Scientist: One glutamate stands out at this site, a negative charge amid the exposed greasy side chains of a helix. The target is an acyl carrier protein from Desulfoluna: MTVLGKIQATLADILDVDAENIGTETYLFRDLDVESIDLLELAVSLSSEFNIDVNDDEVFLKTLRVYLSEPGDHITDTRAYLMEKYPYLTASRVDEILADQEGGPVLKVKDIADYVTWRSDAA

The starting binder is a nanobody, numbered sequentially along its chain: QVQLQESGGGLVQAGGSLRLSCAASGSTPSIYIMGWYRQAPGKEREQVAGISHYGSSSYADSVKGRFTISRDNDTVYLQMNSLKPEDTAVYYCAAKEHRRYGPGLSTHYWGQGTQVTVSS

Computed backbone of the complex, before any changes:
């Protein structure tokens, strides 16, 4: 089973929904209505299933809005800053996120898959 | 298997506090999530708070800053402060046990629930 397939099955089990309705572009919050305990469970399940050390803030983009609104160093290249903070996101995905933020939480299933792949390669 | 026993519910005035406890018996090291859910009359059951076997916790937005989940071995506590009438519900303890092999990645256990009533 692929990395994506395992994530789809895990989300389906956590949320008690049909895995066939979970695609790469599916939003965790906007489409699946995930809540705080669901994310906690997902992090533990990913750690166990893929034998990786999952960082909740990294994988779930929990501090994204804090980074974007933080005036500490008046950030002049937001795109480069986010790519440094989230190394598993491509430049194209960062551009998509920056354009999509006003619609609410931006986290997608594909981001989870890219994170898992990135952490597995780093181990 | 795992049995969950809640305690600590009751009647309290708005602004008051209660502490719920959930003791797991027959538990094994494979329990990876314990938490609290609640169901008000005529509403769907909703998540309140959860805690992992690593000690990480999460909270529903409606209770952040007012409720604190904690764990001591196989007992989980929910400290509920600044209670409001909308917190009135049956509170259920839940636990998940992770199975490494075989059908189903997890097994859910539920307590029987404890009533919390917050009067205005």
């Amino acid at each position: 089973m692929t990395v994506l397939g395992k994530i789809q099955a895990t989300l389906a089990d956590i949320l008690d929904v049909d895995a066939e309705n979970i695609g790469t572009e599916t939003y965790l919050f906007r489409d699946l209505d995930v809540e705080s305990i669901d994310l906690l469970e997902l992090a533990v399940s990913l750690s166990s299933e893929f034998n990786i050390d999952v960082n909740d803030d990294e994988v779930f983009l929990k501090t994204l809005r804090v980074y974007l609104s933080e005036p500490g160093d008046h950030i002049t290249d937001t795109r480069a800053y986010l790519m440094e903070k989230y190394p598993y996101l491509t430049a194209s995905r960062v551009d998509e996120i920056l354009a999509d933020q006003e619609g609410g939480p931006v986290l997608k299933v594909k981001d989870i898959a890219d994170y898992v792949t990135w952490r597995s390669d780093a181990a | 298997q795992v049995q969950l026993q809640e305690s600590g519910g009751g009647l309290v005035q708005a602004g008051g506090s209660l502490r719920l406890s959930c003791a797991a018996s027959g538990s094994t090291p494979s329990i990876y999530i314990m938490g609290w859910y609640r169901q008000a009359p005529g509403k769907e059951r909703e998540q309140v708070a959860g805690i992992s076997h690593y000690g990480s916790s999460s909270y529903a937005d409606s209770v952040k800053g007012r409720f604190t989940i904690s764990r001591d071995n196989d007992t989980v506590y929910l400290q509920m402060n600044s209670l409001k009438p909308e917190d009135t519900a049956v509170y259920y303890c839940a636990a998940k046990e992770h199975r490494r092999y075989g059908p189903g990645l997890s097994t859910h256990y539920w307590g029987q629930g404890t009533q919390v009533t917050v009067s205005s």

Colleague: That is the target's Glu41, flanked by Ile37, Leu40 and Val44. All structures here, and all verdicts on whether binding rises, falls or holds, are computed rather than measured.

Scientist: Take p.Ser56Lys with p.Lys96Ser. The binder's Ser56, in CDR2, grazes target Leu40, while Lys96, in CDR3, forms a salt bridge with Glu41.

Colleague: The pair is predicted to be very harmful, and no reliable pose emerges. Serine cannot replace that charge pairing, a plausible cause, though the new lysine could also contribute.

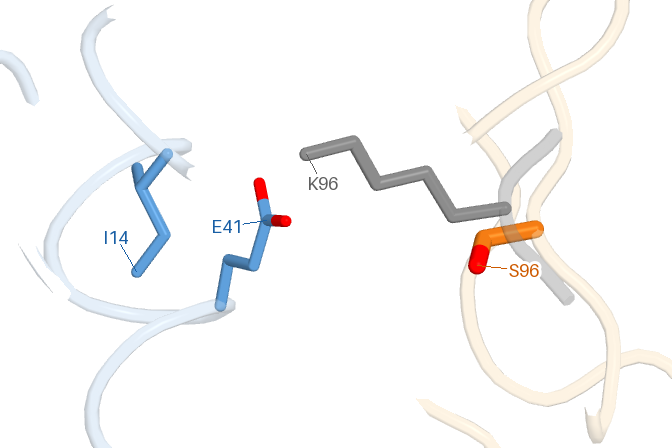
The site of p.Lys96Ser on the earlier pose near target Ile14 and Glu41, with old side chains gray, new ones orange and target residues blue. Here and below, any dashes link polar atoms that lie close in one sampled model; the description keeps to bonds found in a majority of the models.

Scientist: What about p.Ile33His with p.Tyr59Ile? Ile33, in CDR1, rests against target Leu40 and Glu41. The backbone of Tyr59, in CDR2, hydrogen-bonds to target Ser36.

Colleague: This mutant scores far below the start and has no dependable placement. Polar histidine may suit the leucine surface poorly, but the two effects can't be separated.

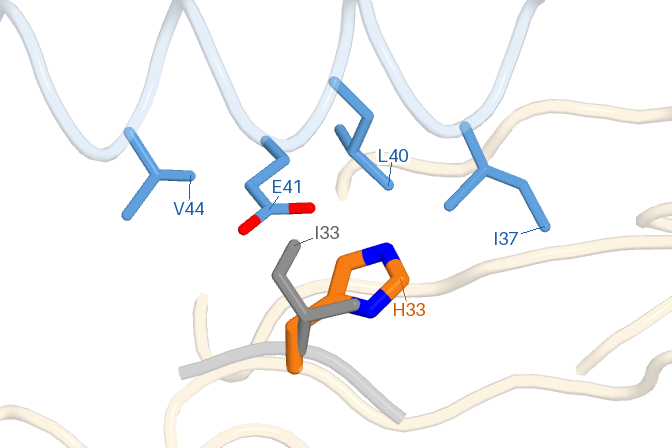
p.Ile33His on the earlier pose, with target Ile37, Leu40, Glu41 and Val44.

Scientist: And p.Ser58Gly? This CDR2 serine hydrogen-bonds to the backbone of target Ser36 and presses against Ser36 and Leu40.

Colleague: It outperforms the start in silico and becomes the working design. Glycine only brushes the target, but the pose shifts. Binder Tyr59 gains a backbone-to-backbone hydrogen bond with target Ile37, binder Asp61 a backbone bond to Glu35, and Ile33 contact with Val44. Binder Tyr32 lets go of Glu41, and binder Tyr37 of Ile37. Removing the side chain probably lets the backbones approach.

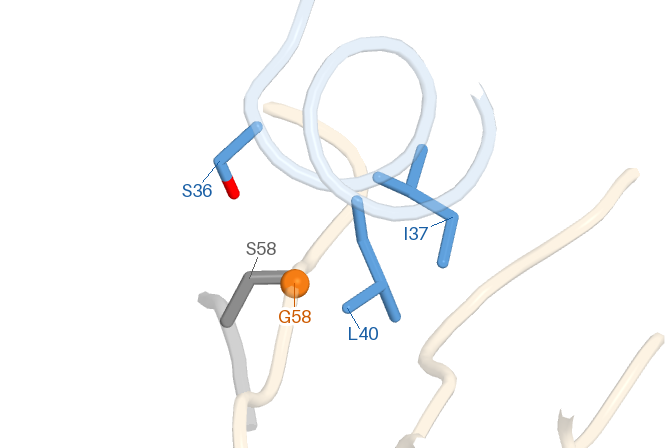
p.Ser58Gly beside target Ser36, Ile37 and Leu40.

Scientist: How does p.Gly102Asn fare? That CDR3 glycine has no lasting contact with the target.

Colleague: It is predicted to diminish binding sharply, leaving the pose uncertain. Contacts don't explain this. Perhaps the loop needs a bend that glycine makes most easily.

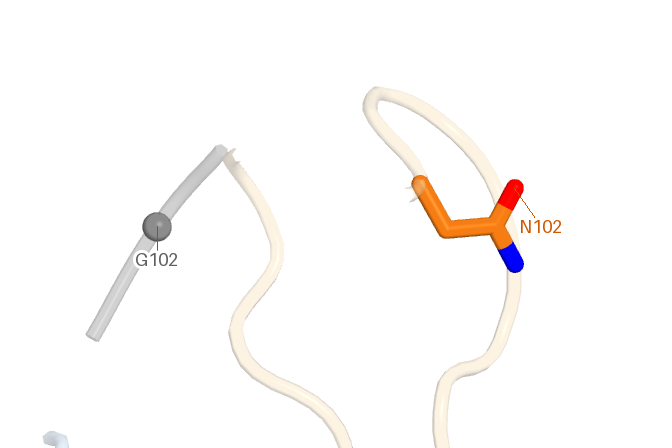
p.Gly102Asn on the earlier pose, with no target residue close enough to draw.

Scientist: Consider p.Tyr54Ile with p.Ser57Leu, both in CDR2. Tyr54 lies against target Val44, and Ser57 skims Leu40.

Colleague: The mutant underperforms badly in silico, with no credible pose. Both replacements are hydrophobic, so greasiness alone seems insufficient here, but either could be responsible.

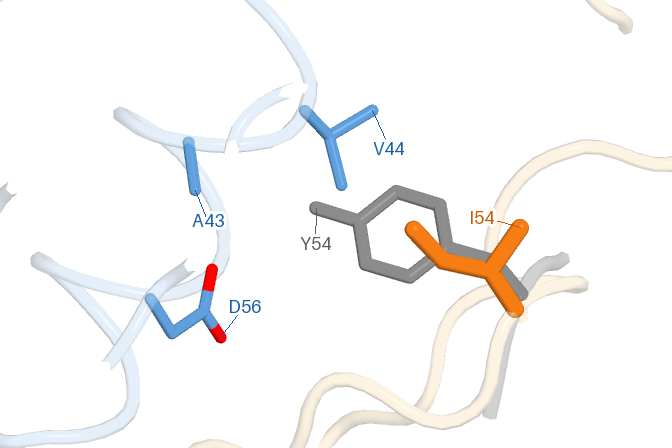
p.Tyr54Ile on the earlier pose, near target Ala43, Val44 and Asp56.

Scientist: What if p.Tyr54Lys alone replaces that ring on target Val44?

Colleague: It scores far below the working design, again without a trustworthy pose. A flexible, charged side chain may be a poor partner for the valine.

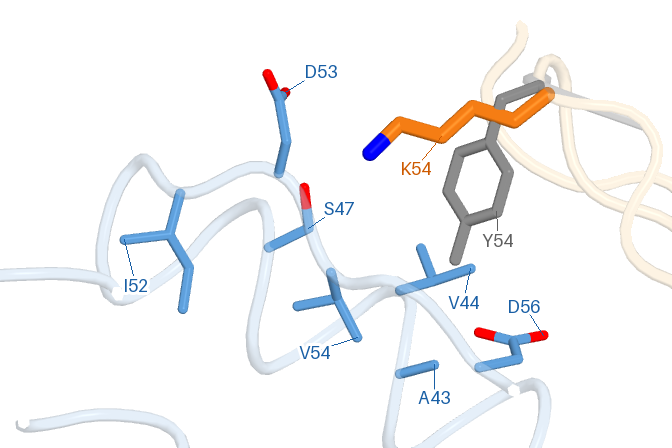
p.Tyr54Lys on the earlier pose, with target residues including Val44, Ser47 and Asp56.

Scientist: And p.Ile33Tyr? The isoleucine now touches target Leu40, Glu41 and Val44.

Colleague: That is predicted to be severely harmful, and no convincing complex forms. With histidine also faring badly, albeit in a pair, I infer that this spot prefers a compact aliphatic group to a ring.

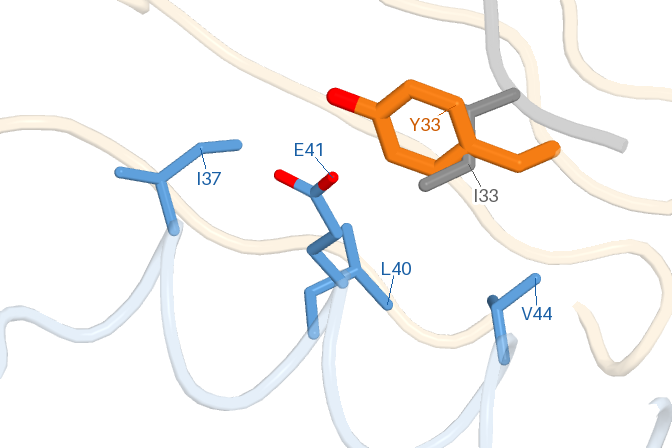
p.Ile33Tyr among target Ile37, Leu40, Glu41 and Val44.

Scientist: What of p.Ser56Thr with p.Gly58Asp? Binder Ser56 lightly touches target Leu40 and Asp56, and Gly58 brushes Ser36, Ile37 and Leu40.

Colleague: Together they are predicted to diminish binding greatly, and the placement is unresolved. Aspartate may crowd the close approach and bring negative charge to an acidic surface, though threonine's share is unknown.

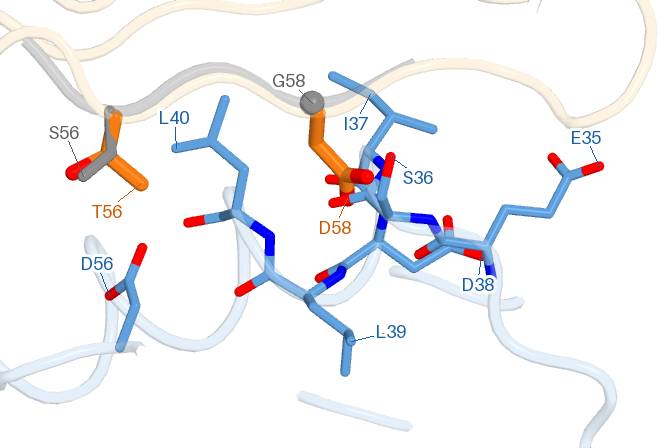
p.Gly58Asp and p.Ser56Thr on the earlier pose, near target Ser36, Asp38, Leu40 and Asp56.

Scientist: Take p.Tyr32Arg with p.His98Phe. Tyr32, in CDR1, contacts target Val44 and Ser48. His98, in CDR3, leans on Ser48 and hydrogen-bonds to it.

Colleague: The pair is predicted to boost binding, and both mutations join the working design. Arg32 keeps the Val44 contact and hydrogen-bonds to Ser48, while Phe98 spreads across Val44, Ser45 and Ser48. Fuller cover of the helix may help, but neither mutation earns the credit alone.

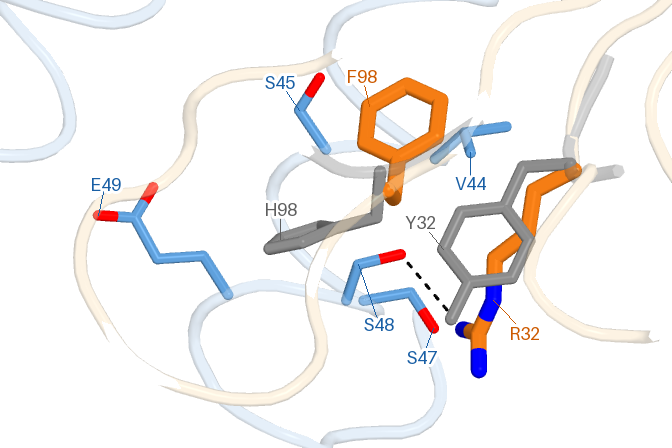
p.His98Phe and p.Tyr32Arg beside target Val44, Ser45 and Ser48.

Scientist: And p.Pro103Ser, at a CDR3 proline with no steady hold on the target?

Colleague: It is predicted to be harmless, but brings no gain and isn't kept. Serine just grazes target Lys6, Ala9, Thr10 and Glu49, probably too lightly to matter.

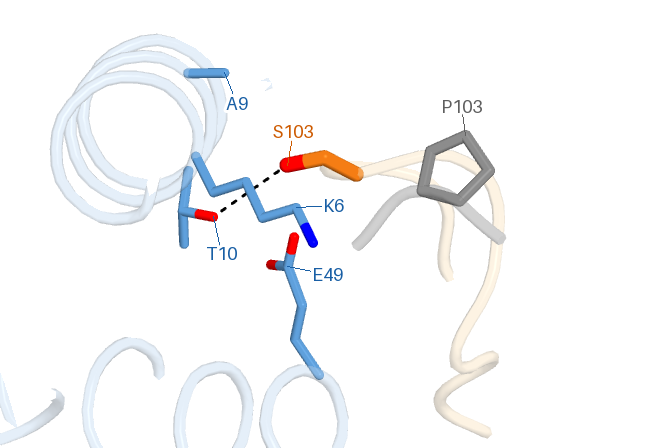
p.Pro103Ser near target Lys6, Ala9, Thr10 and Glu49.

Scientist: What about its neighbor, with p.Gly104Thr? That glycine also lacks a regular partner.

Colleague: The mutant scores about level with the working design, which stays as it is. Threonine finds no partner either. Binder Arg32 loses its hydrogen bond to target Ser48, suggesting that bond is dispensable.

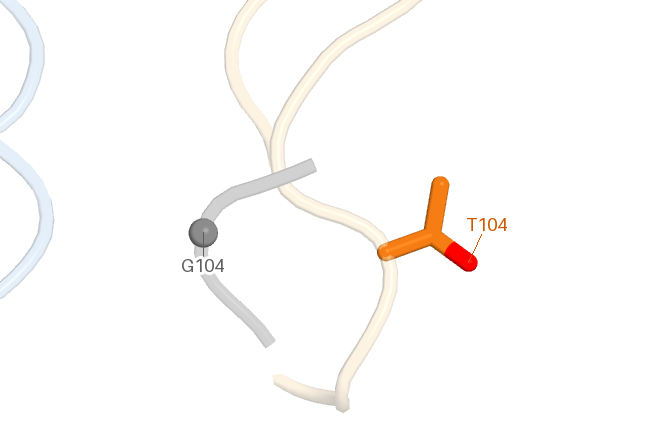
p.Gly104Thr with the old binder laid onto the new pose and no target residue close enough to draw.

Scientist: How about p.Arg32Leu with p.Tyr59Asn? Arg32 touches target Val44 and bonds to Ser48, while Tyr59's backbone bonds to Ser36 and Ile37.

Colleague: This one underperforms in silico. Leu32 retains Val44 but loses the Ser48 bond, and Asn59 keeps both backbone bonds. Since the Ser48 bond looks expendable, the cost may lie in losing arginine's charge near an acidic target, or the ring at 59.

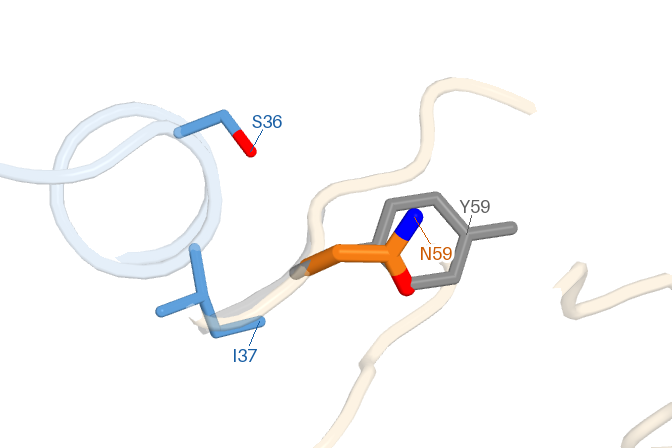
p.Tyr59Asn beside target Ser36 and Ile37.

Scientist: And p.Tyr54Val with p.Ser56Asn? In the working design, Tyr54 hydrogen-bonds to target Ser47, and binder Ser56 skims target Leu40 and Asp56.

Colleague: Predicted binding is about unchanged, so neither is adopted. Val54 makes no steady contact, while Asn56 gains a hydrogen bond to the target's Asp56. One may offset the other, so tyrosine isn't indispensable in every setting.

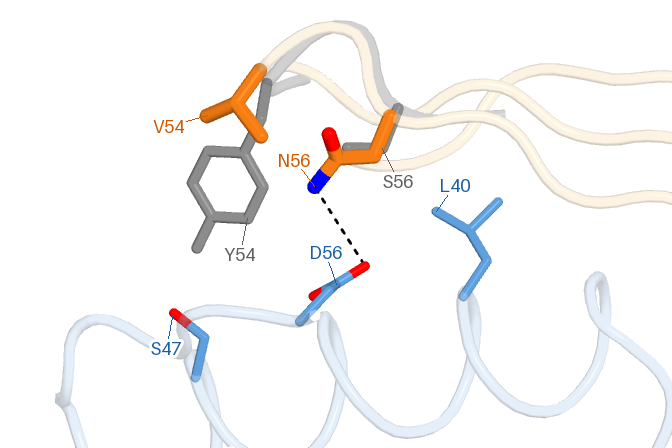
p.Ser56Asn and p.Tyr54Val near target Leu40, Ser47 and Asp56.

Scientist: What about p.Ser57Ile with p.Tyr59Phe? Ser57 only grazes target Leu40, and Tyr59 makes its two backbone bonds.

Colleague: The mutant scores above the working design and replaces it. Ile57 still only grazes Leu40, Phe59 keeps both bonds, and binder Pro103 now rests on target Met1. These contacts explain little. Isoleucine's liking for extended backbone may steady the strand, but that is a guess, and the mutations come together.

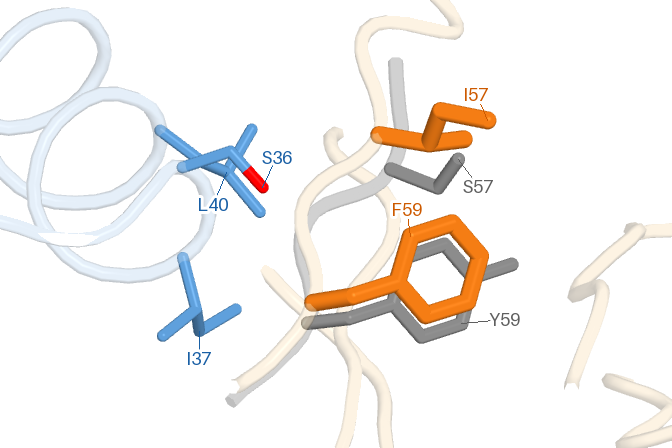
p.Tyr59Phe and p.Ser57Ile beside target Ser36, Ile37 and Leu40.

Scientist: Consider p.Tyr54Leu with p.Gly58Lys. Tyr54 now lies on target Val44 and hydrogen-bonds to Asp56, while Gly58 brushes Ser36, Ile37 and Leu40.

Colleague: They are predicted to be strongly harmful. The binder takes a different pose, with Leu54 out of steady contact and Lys58 against target Ala43 and Val44, salt-bridged to Asp56. Lysine probably cannot fit where glycine sat, though leucine may contribute. A new salt bridge need not mean a better interface.

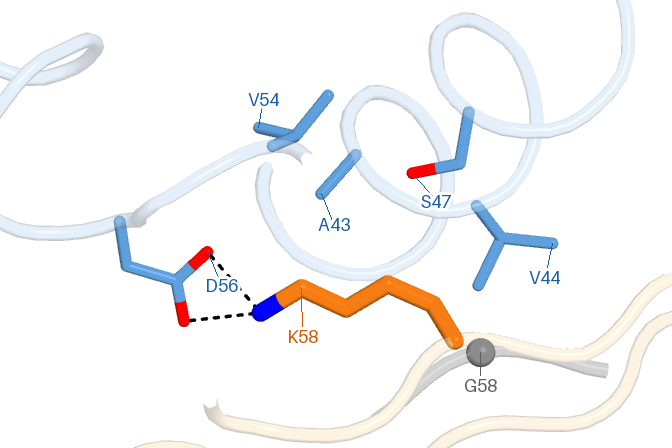
p.Gly58Lys with the old binder laid onto the new pose, near target Ala43, Val44 and Asp56.

Scientist: Which design comes out best overall?

Colleague: The one carrying p.Tyr32Arg, p.Ser57Ile, p.Ser58Gly, p.Tyr59Phe and p.His98Phe. It scores far above the start, with moderate confidence in its predicted interface: QVQLQESGGGLVQAGGSLRLSCAASGSTPSIRIMGWYRQAPGKEREQVAGISHYGSIGFADSVKGRFTISRDNDTVYLQMNSLKPEDTAVYYCAAKEFRRYGPGLSTHYWGQGTQVTVSS

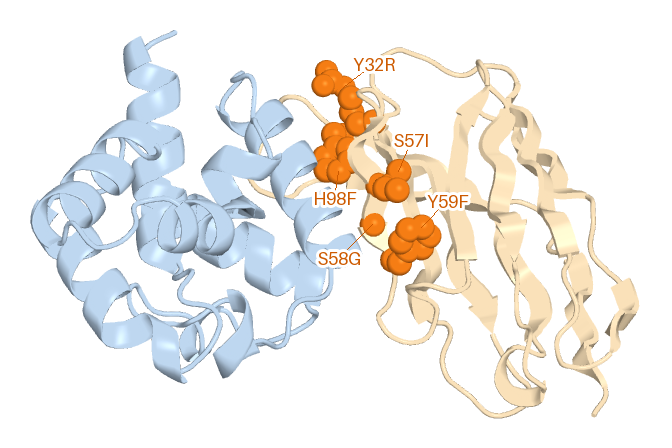
The final complex, target pale blue and binder pale orange, with side chains that differ from the start as orange spheres.

Scientist: So what does this target want from a binder?

Colleague: The predictions favor covering target Val44 with a compact Ile33, surrounded by Arg32, Tyr54 and Phe98. They favor meeting target Glu41 with a positive Lys96 and a hydrogen bond from framework Gln47, and offering target Asp56 hydrogen-bond donors, as binder Tyr54 and Ser56 do. Near target Ser36 and Ile37, they favor close backbone pairing, with glycine at binder position 58 and, less certainly, isoleucine at 57 and an aromatic ring at 59.

Binder positions 103 and 104 tolerate the small polar residues tried, whereas Gly102 seems best left alone. The predictions argue against a ring at 33, lysine at 54 and, on evidence from paired mutations, large or charged side chains at 58 or removal of Lys96.